Researcher: How does the starting minibinder sit on its target, a Robl_LC7 domain-containing protein from Panagrellus redivivus?

Target: MGISIKQSLQRVLTTTTDVNTIIITDQDGVPIITEGLGEKIRYINTLTNAFATALEQGVKLGLGDLKSWTFVYETQQVVVLARAPFQIYILATPEANTIALTTLIEGHLKPILLELESVYRQVNGNKGF

Starting design: SEEEEKEELKEAAKEHYEFDDKEFKELPGLVLLRLELEVERENGRKYRLIAWRNEDGEVEVDIERLN

Computed backbone of the complex, before any changes:
Amino acid sequence: MGISIKQSLQRVLTTTTDVNTIIITDQDGVPIITEGLGEKIRYINTLTNAFATALEQGVKLGLGDLKSWTFVYETQQVVVLARAPFQIYILATPEANTIALTTLIEGHLKPILLELESVYRQVNGNKGF
Amino acid sequence: SEEEEKEELKEAAKEHYEFDDKEFKELPGLVLLRLELEVERENGRKYRLIAWRNEDGEVEVDIERLN
Repeated sequence: MGISIKQSLQRVLTTTTDVNTIIITDQDGVPIITEGLGEKIRYINTLTNAFATALEQGVKLGLGDLKSWTFVYETQQVVVLARAPFQIYILATPEANTIALTTLIEGHLKPILLELESVYRQVNGNKGF
Repeated sequence: SEEEEKEELKEAAKEHYEFDDKEFKELPGLVLLRLELEVERENGRKYRLIAWRNEDGEVEVDIERLN
């Protein structure tokens, strides 16, 4: 198979015109793969750190297990999906339909996340689950 | 009760909105307009919460049970 995980993510971005960036992190918000225009890069660590803090605060506030969070800003929206052992950050235009976007992206990401999990476990020796 | 749970979640969502709004103010163009959450409680109840800042500057939250 000649298609890498990054190439598969690139194809997802090509087929979803409203999405400009996909970031996959571990459970602590540490970036593993970033694909797309999110290489306005000085935001990535700040963004994932802030969202990791926000997710932790949500648990402390009693919001329970977070399945998805959507932040709609004037200039973009950020959809954060909890899909253990990963978190997925989808950066899209503010006009994108959040529910439709999430449904579409999840379908495309599922096989990619399964492959990434397999590789990630081998590298990390089963820690972190 | 369900009503008490909804009120707890709405207060949590308001507090979360304010935190996120403050946390992201350093980034250009990240003025938070709307926060949407889908949560599942340990009791199996699922909710959708939508939070935004109204014209008076106060955070409002709508909550709907999904199941």

Modeller: All structures and binding effects here are computed, not measured. The binder's first strand pairs with the target's strand around Lys67 to Val72 through backbone hydrogen bonds. Its first helix covers a largely hydrophobic target surface including Ala54, Leu61, Leu63, Trp69 and Phe71.

Researcher: Binder strand residue Leu35 touches target Phe71. Does changing leucine 35 to histidine tighten the hold?

Modeller: Seemingly not; the predicted grip stays similar. Histidine keeps that contact, and Leu35 stays.

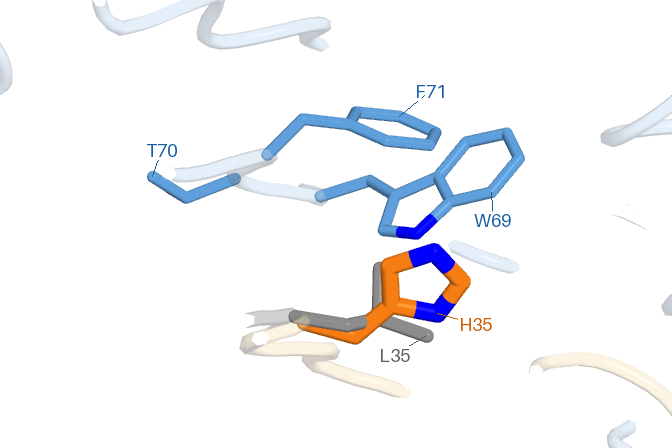
Leucine 35 (gray) to histidine (orange), with target Trp69, Thr70 and Phe71 (blue). Only one of the repeated predictions is pictured each time, with dashes for its possible hydrogen bonds; the text counts only contacts that most of the models share.

Researcher: Binder loop residue Leu32 meets target Phe71 and Tyr73. If I change leucine 32 to valine, does binding go down?

Modeller: Yes, predicted binding drops. Valine keeps only Tyr73, probably being too short to reach both rings.

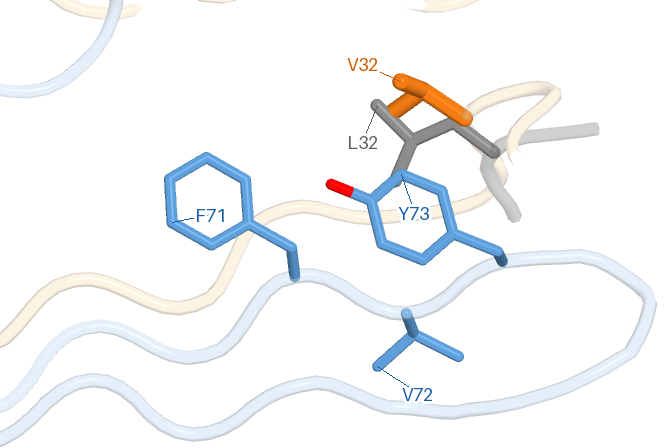
Leucine 32 to valine, with target Phe71, Val72 and Tyr73.

Researcher: Binder helix residue Asp20 rests on target Phe71. Would you estimate that aspartate 20 to valine strengthens, weakens or preserves binding?

Modeller: Preserves it, by this estimate. Valine touches the same ring, and the working design is unchanged.

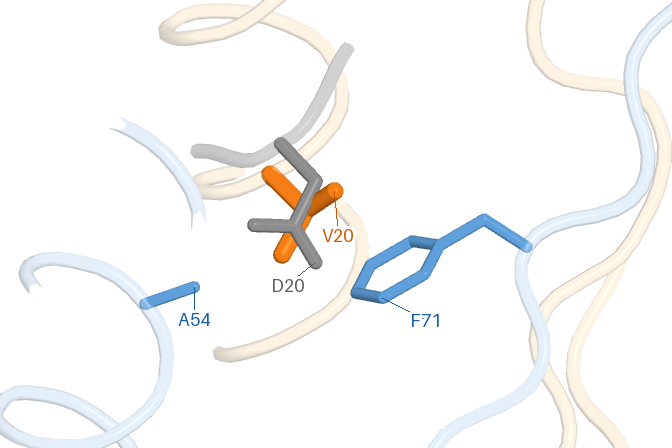
Aspartate 20 to valine, with target Ala54 and Phe71.

Researcher: Binder Phe19 touches target Thr53 and Gln57; binder Leu33 touches target Tyr73 and Glu74. Do phenylalanine 19 to tyrosine and leucine 33 to lysine tighten the grip?

Modeller: Seemingly not; the modelled grip is similar. Those contacts persist, as does position 33's backbone pairing. Neither substitution is kept.

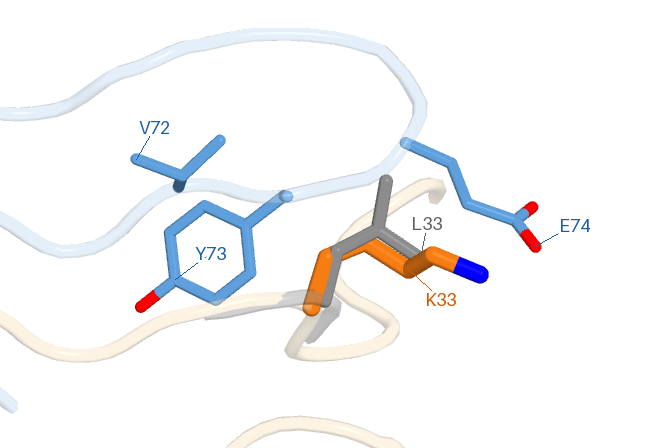
Leucine 33 to lysine, with target Val72, Tyr73 and Glu74.

Researcher: Binder His16 nestles among target Ala54, Gly58, Leu61, Leu63 and Trp69, while binder Arg41 hydrogen-bonds to target Gly62's backbone. With histidine 16 to threonine and arginine 41 to tyrosine, does binding fall?

Modeller: No, it is predicted to hold steady. Threonine touches target Trp69 and Phe71, and tyrosine meets target Leu63. A new hydrogen bond from binder Asp20 to target Tyr73 may help offset the lost contacts. Neither is kept.

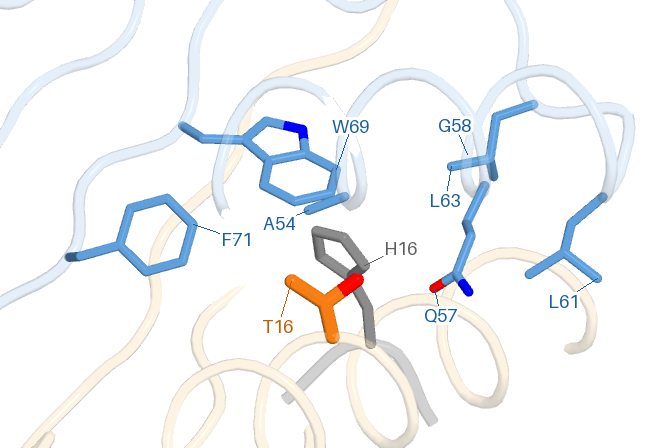
Histidine 16 to threonine, with target Ala54, Leu63, Trp69 and Phe71.

Researcher: From those same contacts, what is your estimate for histidine 16 to tyrosine with arginine 41 to glutamine?

Modeller: Stronger predicted binding, making this the working design. Tyr16 keeps histidine's partners, adds target Gln57 and Phe71, and hydrogen-bonds to Ala54's backbone. Gln41 only grazes the target loop. The larger ring may fill the site better, though this pair alone cannot assign credit.

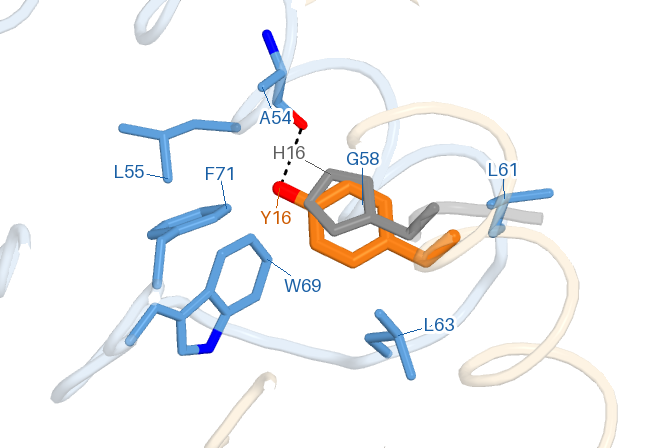
Histidine 16 to tyrosine, with target Ala54, Leu61, Leu63, Trp69 and Phe71.

Researcher: Binder loop residue Val31 touches target Glu74 and pairs with its backbone. Does valine 31 to phenylalanine hold on more tightly?

Modeller: Seemingly not; the computed grip is similar. Both interactions remain and the ring finds no new partner, so valine stays.

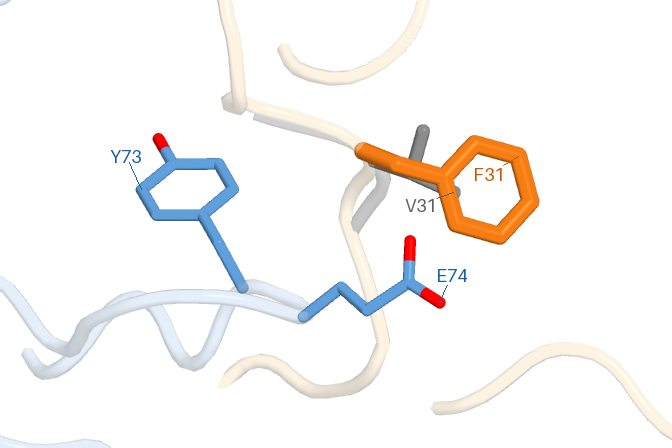
Valine 31 to phenylalanine, with target Tyr73 and Glu74.

Researcher: Binder helix residue Glu15 leans on target Leu61. If I change glutamate 15 to arginine, does binding drop?

Modeller: No, it holds steady in the prediction. Arginine also touches Leu61, suggesting charge matters little here. Glutamate stays.

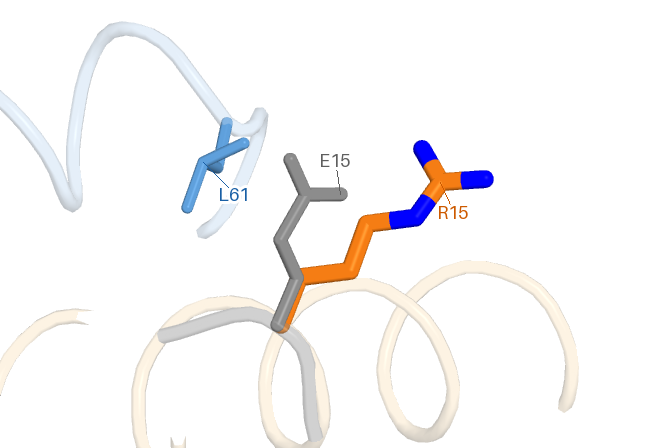
Glutamate 15 to arginine, with target Leu61.

Researcher: Binder Tyr16 spans the target's helix and strand, from Ala54 to Phe71. Does reverting tyrosine 16 to histidine strengthen, weaken or preserve binding?

Modeller: Weakens it, by this estimate. Histidine loses the Ala54 hydrogen bond and target Gln57, Leu61 and Phe71. With binder Gln41 unchanged, this isolates tyrosine's contribution.

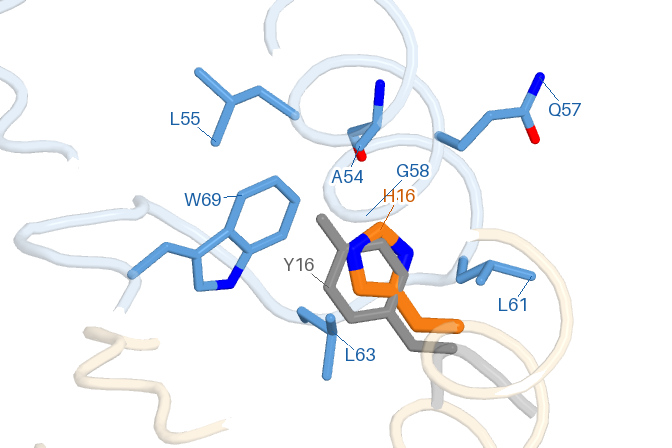
Tyrosine 16 to histidine, with target Ala54, Gln57, Leu61 and Trp69.

Researcher: Binder loop residue Leu30 touches target Tyr73 and Gln76. Does leucine 30 to aspartate grip more tightly?

Modeller: Seemingly not; predicted binding is similar. Aspartate hydrogen-bonds to target Thr75 and Glu74's backbone, but repulsion from Glu74 may cancel the benefit. Leucine stays.

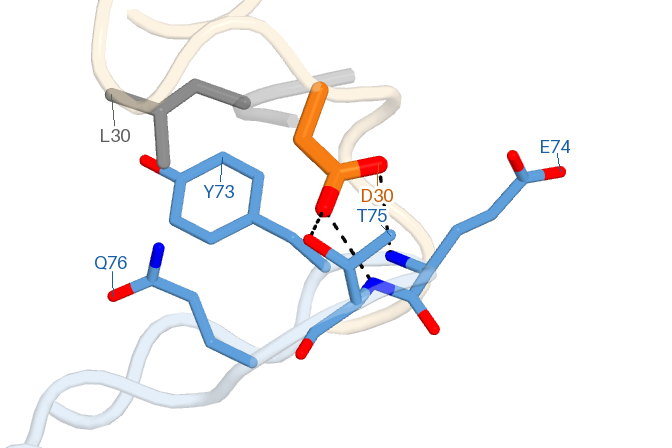
Leucine 30 to aspartate, with target Tyr73 through Gln76.

Researcher: Back at binder Tyr16, with its broad contacts and bond to target Ala54, does tyrosine 16 to asparagine lower binding?

Modeller: Yes, computed binding drops. Asparagine keeps the hydrogen bond but lies against only target Leu63 and Trp69, so the ring's bulk probably matters.

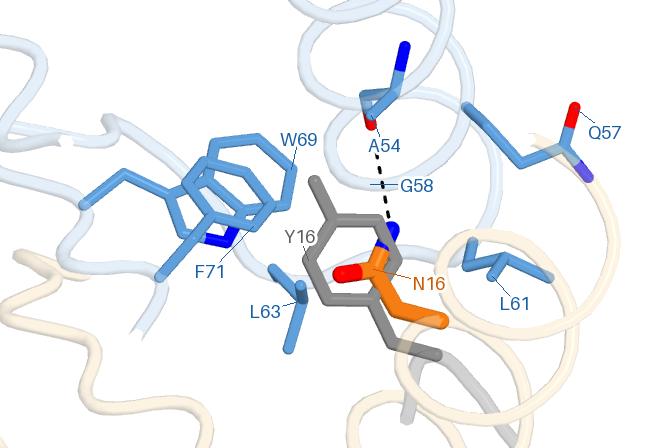
Tyrosine 16 to asparagine, with target Ala54, Leu63, Trp69 and Phe71.

Researcher: Binder Phe19 now covers target Thr53, Ala54 and Gln57; binder Glu38 pairs with target Ser68's backbone. What is your estimate for phenylalanine 19 to methionine with glutamate 38 to serine?

Modeller: Weaker predicted binding. Serine keeps the pairing and adds target Lys67, but methionine loses Thr53, and binder Tyr16 loses Gln57. Poorer helix packing may be responsible, though neither substitution is isolated.

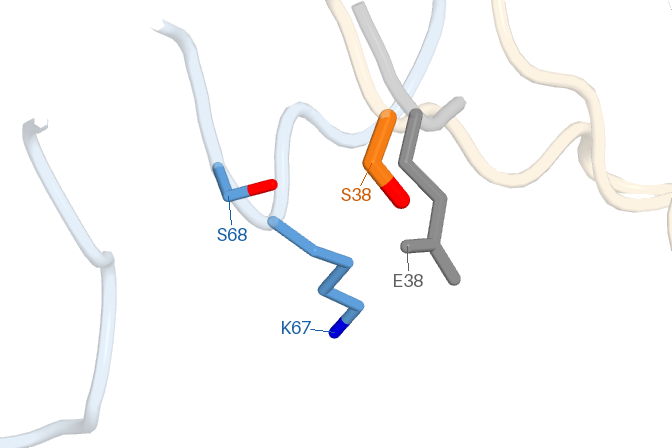
Glutamate 38 to serine, with target Lys67 and Ser68.

Researcher: Binder Pro28, at the helix's end, has no lasting target contact. Does proline 28 to tyrosine tighten the hold?

Modeller: Seemingly yes; predicted binding improves, and Tyr28 joins the working design. It reaches target Thr46 and Ala50, probably helping by extending the interface along the target helix.

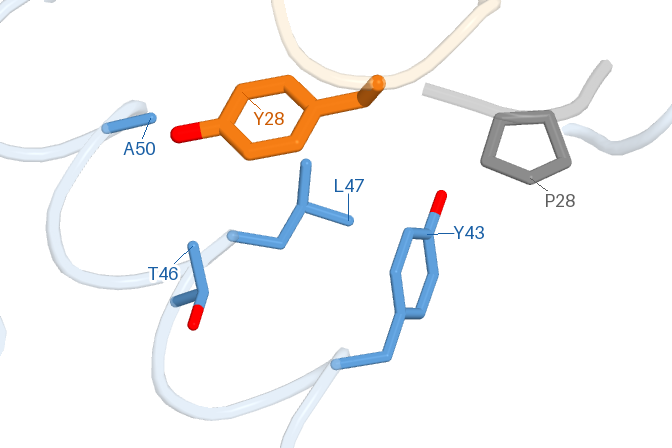
Proline 28 to tyrosine, with the old binder overlaid on the new pose beside target Tyr43, Thr46, Leu47 and Ala50.

Researcher: Binder Asp20 now touches target Phe71 and hydrogen-bonds to target Tyr73. If I introduce aspartate 20 to valine here, does binding go down?

Modeller: No, predicted binding rises, and Val20 is carried forward. It keeps Phe71 without the Tyr73 bond, while binder Tyr16 loses Phe71 but gains a hydrogen bond to target Trp69. This substitution was neutral earlier, so a nonpolar residue's benefit here apparently depends on the intervening changes.

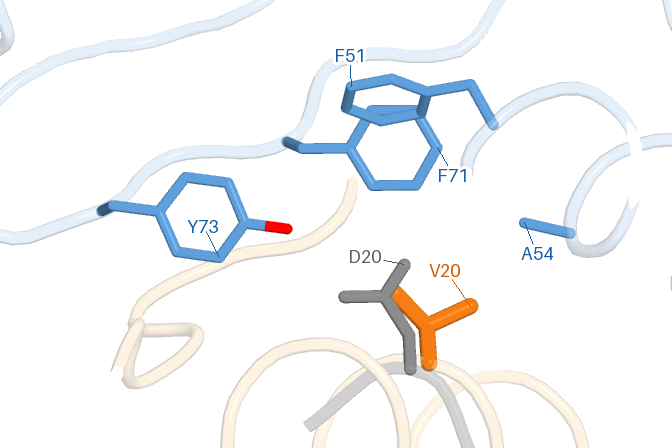
Aspartate 20 to valine, with target Phe51, Ala54, Phe71 and Tyr73.

Researcher: Binder loop residue Asn43 makes no stable target contact. What is your estimate for asparagine 43 to serine?

Modeller: Binding is preserved, by this estimate. Serine finds no partner either, and asparagine stays.

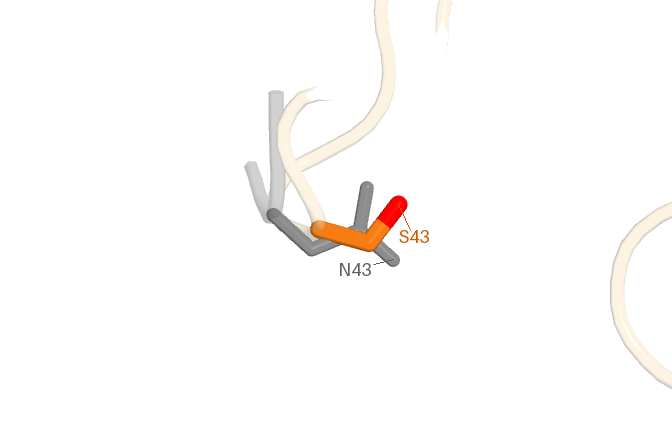
Asparagine 43 to serine, with no target residue near enough to draw.

Researcher: Binder Val39 touches target Leu66, and binder Gln41 now hydrogen-bonds to target Leu63's backbone. Do valine 39 to histidine and glutamine 41 to valine tighten the grip?

Modeller: Seemingly not; the predicted grip loosens greatly. Histidine meets target Leu63, Asp65 and Leu66, Val41 loses contact, and binder Leu9 and Tyr16 each lose an interaction. A polar ring crowding the leucines, the missing backbone bond, or both could explain it.

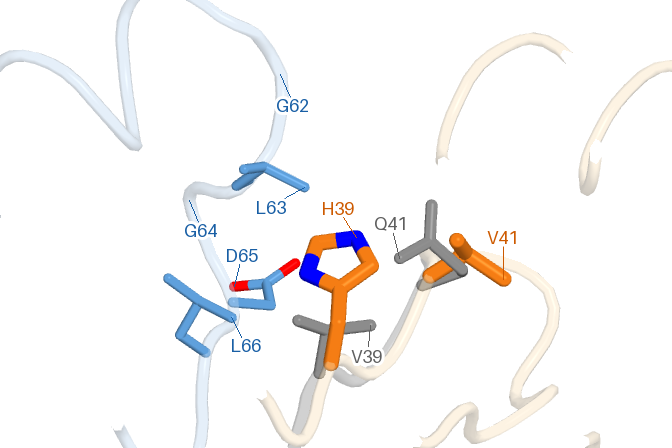
Valine 39 to histidine and glutamine 41 to valine, with target Gly62 through Leu66.

Researcher: Which design is best overall?

Modeller: The one carrying Tyr16, Val20, Tyr28 and Gln41. It is predicted to bind far better than the start, with a confidently modelled interface.

Final design: SEEEEKEELKEAAKEYYEFVDKEFKELYGLVLLRLELEVEQENGRKYRLIAWRNEDGEVEVDIERLN

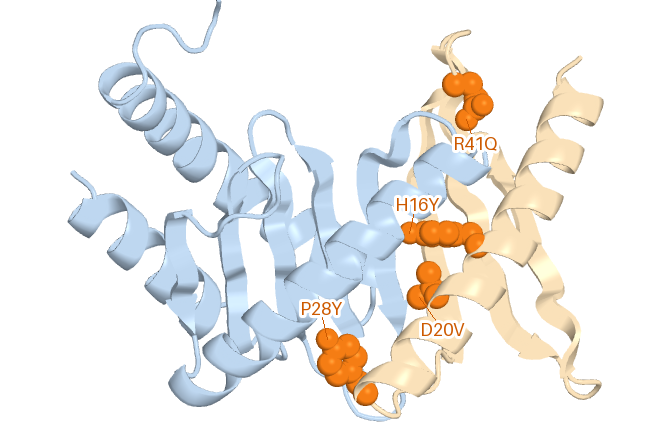
The final complex, with the target pale blue, the binder pale orange and the changed side chains as orange spheres.

Researcher: What does this target want from a binder?

Modeller: The predictions favor backbone pairing along binder positions 33 to 40, beside a helix that covers the target's hydrophobic surface. On that helix, they favor tyrosine at 16 for broad packing plus hydrogen bonding, tyrosine at 28 for reach and, in that setting, valine at 20. Binder position 32 prefers leucine's length, while 15, 30, 31, 33, 35 and 43 tolerate the substitutions tried.

They argue against shrinking binder Tyr16 or Leu32. Less certainly, because those substitutions came in pairs, they favor keeping an aromatic ring at 19, glutamate at 38, a small hydrophobic residue at 39 and a side chain able to hydrogen-bond at 41.